Mutants of a Helical Minibinder Against Peptide Deformylase

Target, peptide deformylase from Cryptosporangium: MRELGISQVEDDPGLLCPVDGFAYPFDAALAVDTMNQLREAVRRIRQVHTFSKGMGLAAPQIGIARRAAIVFPAGSDEAITLVNPRIVDRSPTMDVPRFEGCLSFFDVRGRVRRPLAITVEHQREDGTVELTTFGGSVGRLVAHEIDHLDGILYSHWLEPGEGLISVEDYRGTGVGWQY

Starting binder, 94 residues: GMTLKELQEYLIKAFKIGIEILKFYADLAESGKFKDPVSDPEDFILKTDKNMNELAVLVLKSKSKKAEELYVEYSSIFVFIEDELGIGLNDEYN

Predicted complex (target, then binder):
């Protein structure tokens, strides 16, 4: 992943820090440029790896300290774009734990619980404010990427009594490129 | 709350998911094996995933603890089915 321009946690302590939003007045050109850089990075990553459960990328992971992220749900070519996202509601019940991975430390996996659904206040690239509720696997991907904008890695939420497991112990977990 | 239309959508989605779970177990019982319990395992997983995601949205809107509990039960069964099809352990959310 480093050779694809994805910042690695071992190299970049900034991944553990919250990033700033797009300041007032809203700079649509900067937002569009940021989202285009995210789309290009995802395209490069998808050339070397298949994500059967979907994937996302946060702007800090490509060296852009702004509250922006992109999510591609499983089986979808259409992106969810997140500019200045903020979780404003969530189910009080947590879903069952599922394995997550991160492109910034891609050699391990861990089981994480997320809410069943979250409601996110965010913006389009033109600055239009939206309120969107994301459920299930899509909500999980969106929550994962918003955490990156707050400097939080999924390993913070590991299932109690569990640790990170190497991809080698999960032979085939790298999905797609291991087939 | 939910409007009457939203409640109808919730019940339809929950019922459809329940039907898919029952079909999976009926095919298992007839075959005696997990071999090809559905004709297209990836399509089954993707369609069920989409239905679960839509149901979760309705569950949050419902503000109902019972709806949340039902969702978690379905989610647990879905994970079990993914594991039996050999998909769940080798796939992760990124």
């Amino acid at each position: 992943m480093r050779e694809l321009g994805i910042s690695q946690v071992e190299d970049d302590p900034g991944l553990l820090c919250p990033v700033d939003g797009f300041a007032y007045p809203f700079d649509a050109a900067l937002a569009v440029d940021t989202m285009n850089q995210l789309r290009e990075a995802v395209r490069r990553i998808r050339q070397v790896h298949t994500f059967s459960k979907g994937m996302g990328l946060a702007a800090p992971q490509i060296g852009i300290a702004r509250r922006a992220a992109i999510v591609f749900p499983a089986g979808s070519d259409e992106a969810i774009t997140l500019v200045n996202p903020r979780i404003v509601d969530r189910s009080p019940t947590m879903d069952v734990p599922r394995f997550e991975g991160c492109l910034s430390f891609f050699d391990v996996r861990g089981r994480v619980r997320r809410p069943l659904a979250i409601t996110v206040e965010h913006q389009r690239e033109d600055g239009t404010v939206e309120l969107t509720t994301f459920g299930g696997s899509v909500g999980r991907l969106v929550a994962h990427e918003i955490d990156h904008l707050d400097g939080i890695l999924y390993s913070h939420w590991l299932e109690p009594g569990e640790g990170l497991i190497s991809v080698e112990d999960y032979r085939g977990t790298g999905v797609g490129w291991q087939y | 709350g939910m409007t009457l239309k939203e409640l109808q959508e919730y019940l339809i989605k929950a019922f459809k998911i329940g039907i898919e779970i029952l079909k999976f177990y009926a095919d298992l019982a007839e075959s005696g094996k997990f071999k090809d319990p559905v004709s297209d395992p990836e399509d089954f997983i993707l369609k069920t995933d989409k239905n679960m995601n839509e149901l979760a949205v309705l569950v949050l809107k419902s503000k109902s603890k019972k709806a949340e509990e039902l969702y978690v039960e379905y989610s647990s069964i879905f994970v079990f089915i993914e594991d039996e099809l050999g998909i769940g352990l080798n796939d992760e959310y990124n």

The structures described here, and every verdict on whether a change raised, lowered or preserved binding, were computed rather than measured.

1. The first mutant carried Y71L/E82R/L89G, set against the parent sequence, here the starting binder. In the binder's fourth helix, Y71 lay against target L116, and E82 formed salt bridges with target K53 and R98. L89, in the C-terminal loop, only grazed target Y170. As a result of Y71L/E82R/L89G, affinity was predicted to decrease, so the parent sequence stayed as it was. L71 kept the contact with L116, and G89 made only marginal contact with W177. R82, however, placed a positive charge close to K53 and R98, which are also positive. That repulsion is a likely contributor, although the three substitutions were not tested separately.

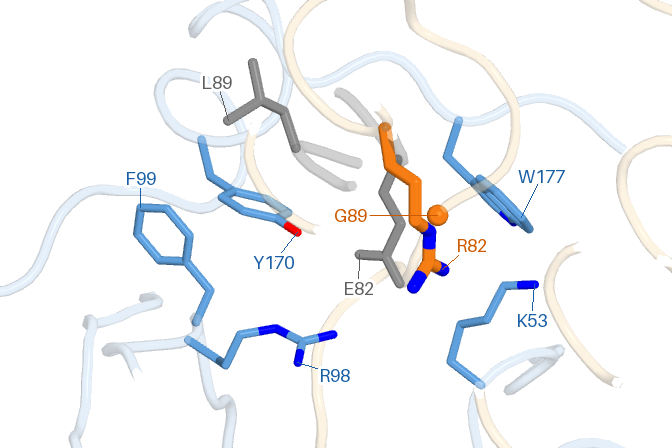
Close-up of E82R and L89G with target residues K53, R98, F99, Y170 and W177; the old side chains are gray, the new ones orange and the target's residues blue. These views use one predicted model apiece and draw its polar contacts as dashes; the description keeps to bonds found in a majority of the models.

2. The next mutant carried a single substitution, K50N, in the binder's third helix. K50 had no steady contact with the target. The K50N variant was predicted to bind the target more avidly than the parent sequence, and N50 was carried forward. The new asparagine had no steady contact either, so the modelled interface does not explain the gain.

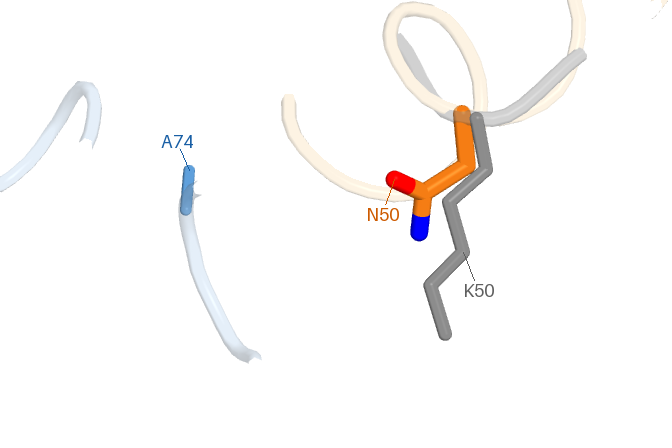
Close-up of K50N with target residue A74.

3. This mutant combined N50W/L60S/L89H. N50 touched nothing steadily. L60, also in the third helix, lay against target S91, A117 and I118, while L89 in the loop just brushed Y170. The binder with N50W/L60S/L89H was predicted to be a far weaker hit than the parent sequence, which was kept. W50 found no steady partner, and H89 rested on G174. S60 formed an H-bond to S91 but lost A117 and I118. The whole pose moved, and in the loop D91 lost its contact with K53 and its backbone H-bond to Y170. Serine is probably too small and polar to replace leucine beside A117 and I118, though the other two substitutions may share the blame.

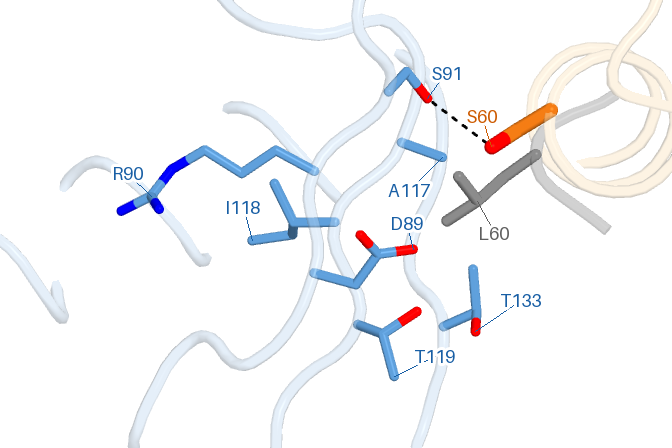
Close-up of L60S with target residues D89, R90, S91, A117, I118, T119 and T133.

4. N94L changed the binder's last residue. N94 touched target F51, M55 and G101, and its backbone paired with that of G56. As a result of N94L, affinity was predicted to decrease, and N94 was retained. L94 sat against M55, G56, L141 and H144, with its backbone now paired to L103. Nearby, D91 lost both its contact with K53 and its backbone H-bond to Y170. Leucine cannot offer the polar side chain of asparagine, but the disturbed tail may matter as much; the contacts do not separate the two.

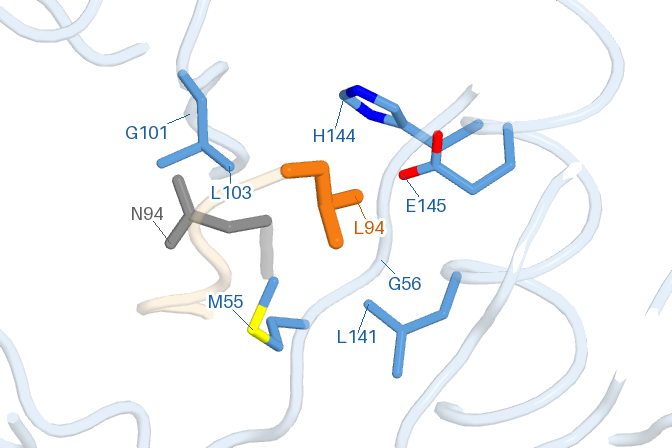
Close-up of N94L with target residues M55, G56, G101, L103, L141, H144 and E145.

5. D83S was a single substitution in the fourth helix, where D83 had no steady contact with the target. The D83S variant was predicted to bind the target less avidly than the parent sequence, so D83 stayed. S83 had no steady contact either. The substitution removed a negative charge, but nothing in the modelled contacts shows why that should matter.

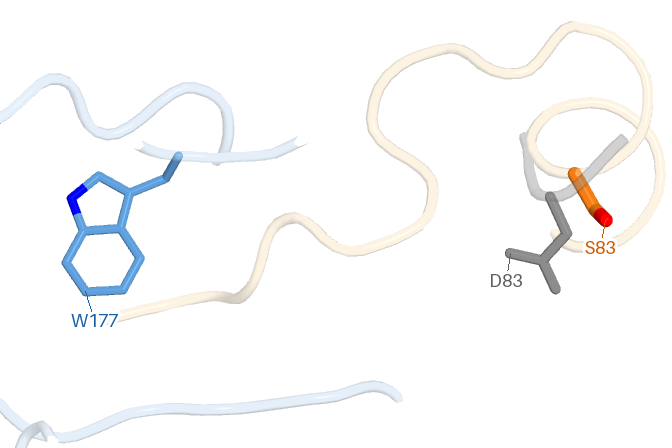
Close-up of D83S with target residue W177.

6. This mutant carried V72L/E84Y/D91E. V72, in the fourth helix, grazed target T93, M94, D95, V96 and L116, while E84 in the same helix touched nothing steadily. D91, in the loop, lay against K53 and made a backbone H-bond to Y170. The binder with V72L/E84Y/D91E was predicted to be a weaker hit than the parent sequence, which was kept. Yet L72 settled more firmly against T93, D95 and L116, and E91 kept the earlier contacts while adding an H-bond to S52. Y84 gained nothing. The contacts therefore do not account for the loss, a reminder that more contacts need not mean better predicted binding.

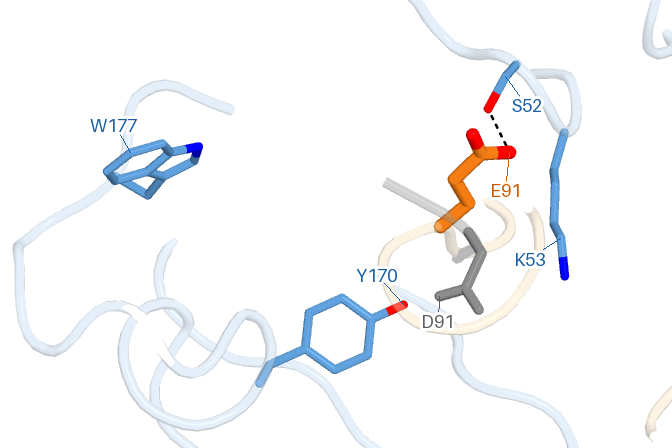
Close-up of D91E with target residues S52, K53, Y170 and W177.

7. D27E/P37V/T48V changed one residue in each of the binder's first three helices. None of D27, P37 and T48 had steady contact with the target. As a result of D27E/P37V/T48V, affinity was predicted to increase, and all three substitutions were carried forward with N50. The new residues did not touch the target either. The one gain was elsewhere: L60 now also reached target R90. Any benefit may have come through the binder's own fold, but that is a guess, and the three effects cannot be separated.

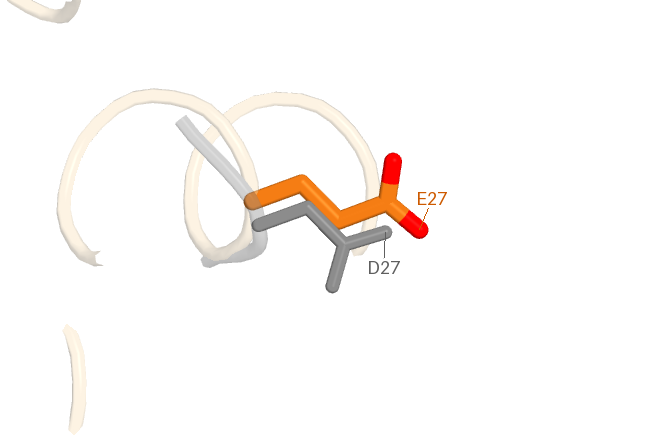
Close-up of D27E, with no target residue near enough to be drawn.

8. The next mutant carried Y71F/V72L/N90M. Y71 lay against L116, V72 grazed the stretch from T93 to V96 along with L116, and N90, in the loop, rested on target R171. The Y71F/V72L/N90M variant was predicted to bind the target less avidly than the parent sequence, which was kept. F71 still met L116, and L72 held T93 and D95. M90 lost R171 and only skimmed Y170, while L60 lost its contact with R90. Nonpolar methionine is probably a poorer neighbor for charged R171 than asparagine was, though the blame cannot be assigned to one substitution.

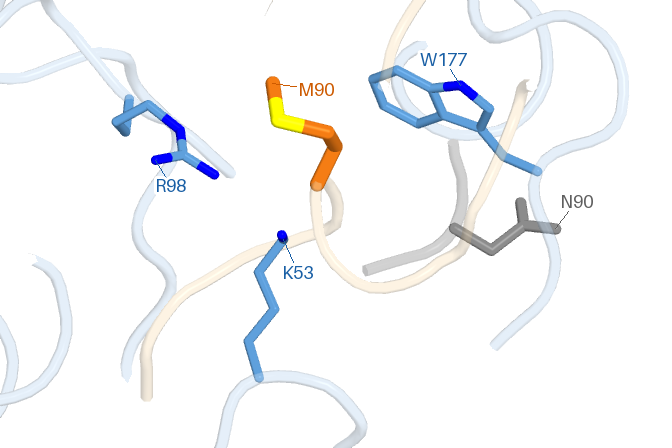
Close-up of N90M, with the old binder laid onto the new pose, and target residues K53, R98 and W177.

9. L60K was tested alone. In the parent sequence, L60 lay against R90, S91, A117 and I118. The binder with L60K was predicted to be a comparable hit to the parent sequence, and L60 was kept. K60 gave up S91 and I118 but formed a salt bridge with target D89 and an H-bond to T119. Binder K63 lost its own salt bridge with D89 in the process. The new charge pairing probably offset the lost nonpolar contact.

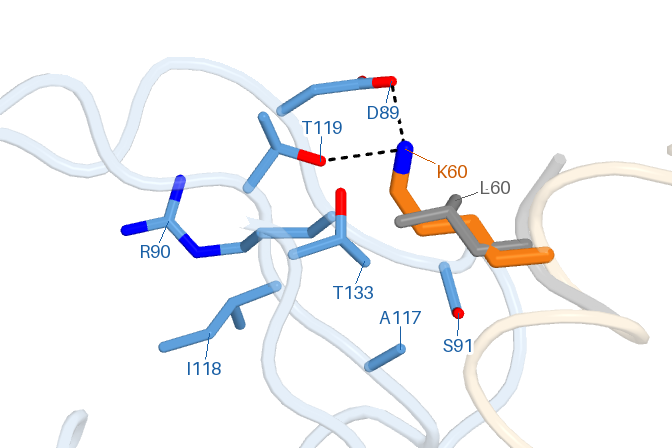
Close-up of L60K with target residues D89, R90, S91, A117, I118, T119 and T133.

10. This mutant carried E68N/D83K/L89E. E68, in the fourth helix, contacted target P92, T93 and L116 and formed an H-bond to T93. D83 had no steady contact, and L89 now lay against G174. As a result of E68N/D83K/L89E, affinity was predicted to hold, and the parent sequence was unchanged. N68 lost P92 but kept the H-bond to T93, as a polar side chain can. K83 touched nothing steadily, and E89 exchanged G174 for marginal contact with Y170 and W177.

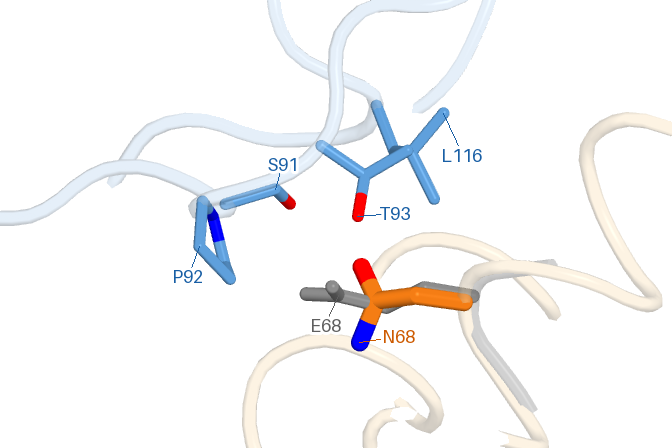
Close-up of E68N with target residues S91, P92, T93 and L116.

11. N50K/L89E/N94F came next. N50 grazed A74, and L89 lay against G174. N94 touched F51 and G101, paired its backbone with G56, and formed a side-chain H-bond to the backbone of C102. The N50K/L89E/N94F variant was predicted to bind the target about as well as the parent sequence, which was kept. K50 and E89 made only marginal contacts. F94 kept the G56 pairing and spread over F51, M55, G101, C102, L103, F106 and R109, while L60 lost R90, S91 and I118. The large aromatic ring may have made up for the lost side-chain H-bond.

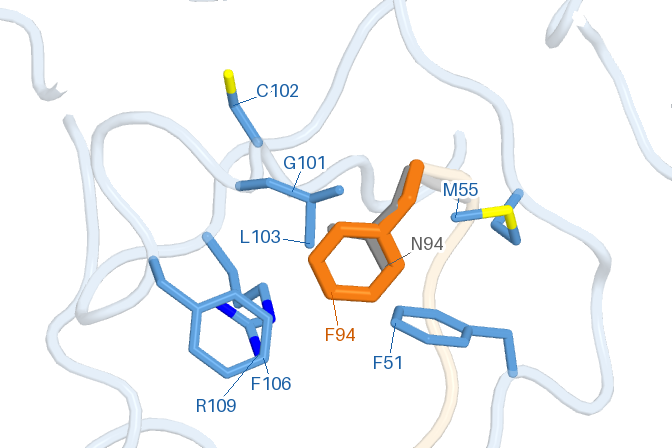
Close-up of N94F with target residues F51, M55, G101, C102, L103, F106 and R109.

12. L89M was a single substitution in the loop, where L89 rested on G174. The binder with L89M was predicted to be a comparable hit to the parent sequence, and L89 stayed. M89 kept the contact with G174, although L60 lost R90. Both side chains are nonpolar and similar in size, which probably explains the small effect.

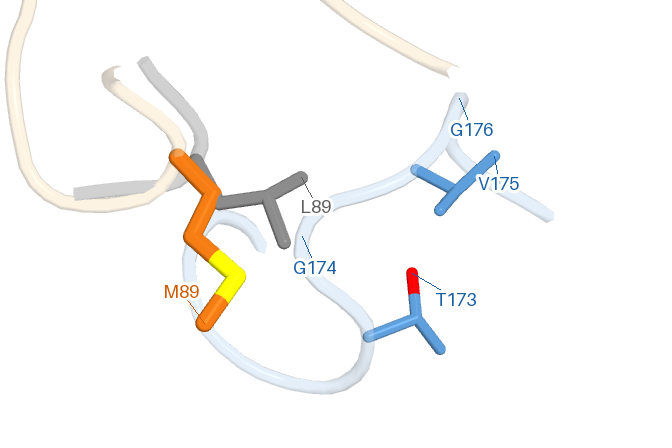
Close-up of L89M with target residues T173, G174, V175 and G176.

13. This mutant carried V57T/N90E/D91N. V57, in the third helix, lay against target T133, and N90 rested on R171. D91 contacted S52 and K53, with a side-chain H-bond to S52 and a backbone H-bond to Y170. As a result of V57T/N90E/D91N, affinity was predicted to hold, and the parent sequence was kept. T57 met T133 and F134. E90 stayed on R171, where its negative charge is likely to be welcome. N91 lost S52 but kept K53 and the backbone H-bond.

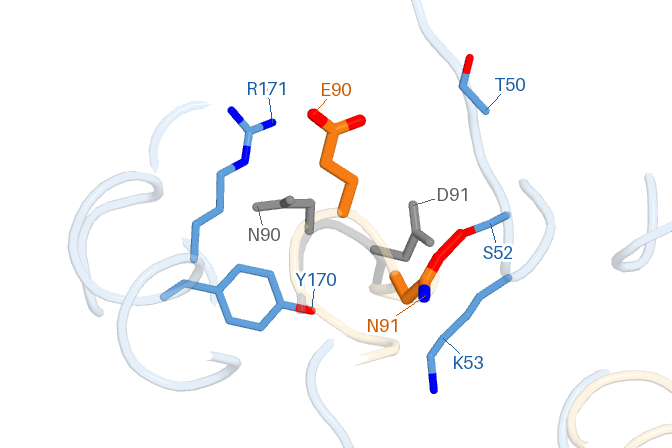
Close-up of D91N and N90E with target residues T50, S52, K53, Y170 and R171.

14. L60M/E68M/Y93K altered three contacting positions. L60 lay against R90, S91, A117 and I118, and E68 against P92, T93 and L116, with its H-bond to T93. Y93, in the loop, touched K53, R98, S137, R140 and L141, formed an H-bond to R98, and paired its backbone with G101. The L60M/E68M/Y93K variant was predicted to bind the target about as well as the parent sequence, which was kept. M60 held most of its nonpolar contacts, and M68 kept its neighbors without the H-bond. K93 merely skimmed R171, and the pose shifted. Why losing the tyrosine's contacts cost so little is not clear from the model.

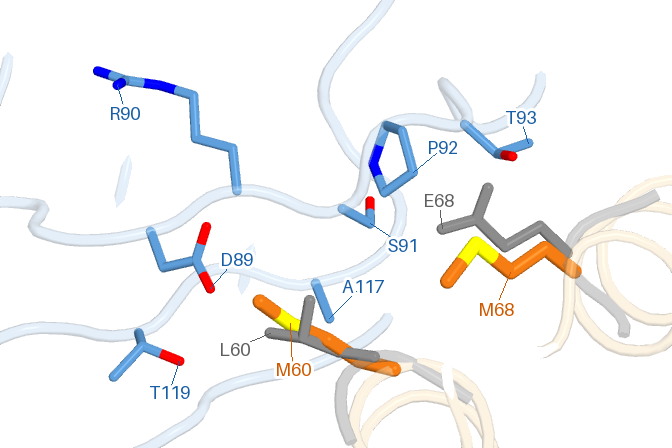
Close-up of L60M and E68M with target residues D89, R90, S91, P92, T93, A117 and T119.

15. N53D/V57A/L60P changed three residues of the third helix. N53 touched G135 and G136 and formed H-bonds to both the side chain and the backbone of S137. V57 lay against T133, and L60 against R90, S91, A117 and I118. The binder with N53D/V57A/L60P was predicted to be a far weaker hit than the parent sequence, which was retained. D53 kept only an H-bond to S137, A57 lost T133, and P60 kept only A117. A new salt bridge between binder D49 and target K53 did not compensate. Smaller side chains, and a proline that tends to disrupt helices, probably weakened this face together; their shares are unknown.

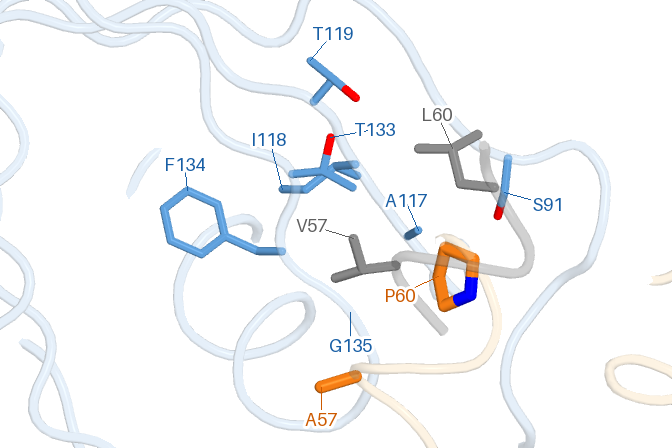
Close-up of L60P and V57A with target residues S91, A117, I118, T119, T133, F134 and G135.

The best design overall was therefore the mutant from paragraph 7, which carried D27E/P37V/T48V on top of K50N. It was predicted to bind far more strongly than the starting binder.

Final binder: GMTLKELQEYLIKAFKIGIEILKFYAELAESGKFKDVVSDPEDFILKVDNNMNELAVLVLKSKSKKAEELYVEYSSIFVFIEDELGIGLNDEYN

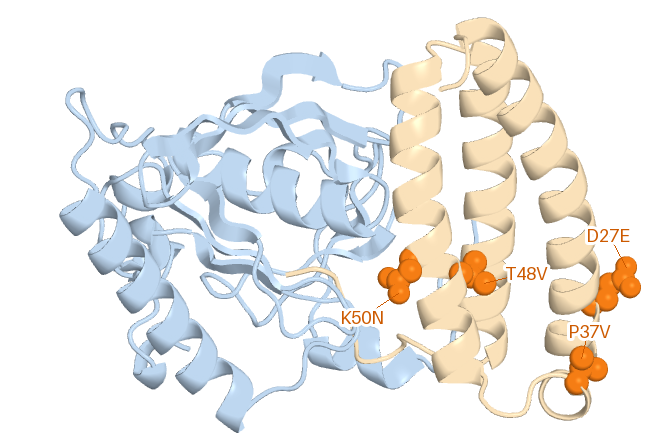
The whole final complex, with the target in pale blue, the binder in pale orange, and the side chains that differ from the start shown as orange spheres.

What this target wants from a binder, as far as these predictions show, is a third helix with a well-filled face. At position 60 they favored a side chain long enough to reach A117: leucine served best, lysine held by pairing with D89, and methionine held in a combination. Serine and proline appeared only in much weaker mutants. Position 57 seems to need enough bulk to meet T133, since threonine was tolerated in company but alanine was not. Asparagine at 53, with its H-bonds to S137, is worth keeping.

In the fourth helix, the predictions favor a negative charge at 82, facing K53 and R98, and advise against a positive one. Position 68 accepted glutamate, asparagine or methionine beside T93 and L116, the latter two only in combinations. Changes at 71 and 72 appeared only in weaker mutants, never alone, so they call for caution.

In the loop, position 90 suits a polar or negative side chain near R171. Position 89 was tolerant, holding with methionine or glutamate, although glycine and histidine arrived in weaker combinations. At 94, asparagine was favored over leucine, while phenylalanine held in company. Tyrosine at 93 makes many contacts, yet its replacement by lysine was tolerated in one combination, so its importance remains open.

Finally, the gains came from residues with little or no target contact, at 27, 37, 48 and 50, and D83S lost ground at another such position. The predictions favor testing these quieter sites too, without assuming that the contacts will explain the result.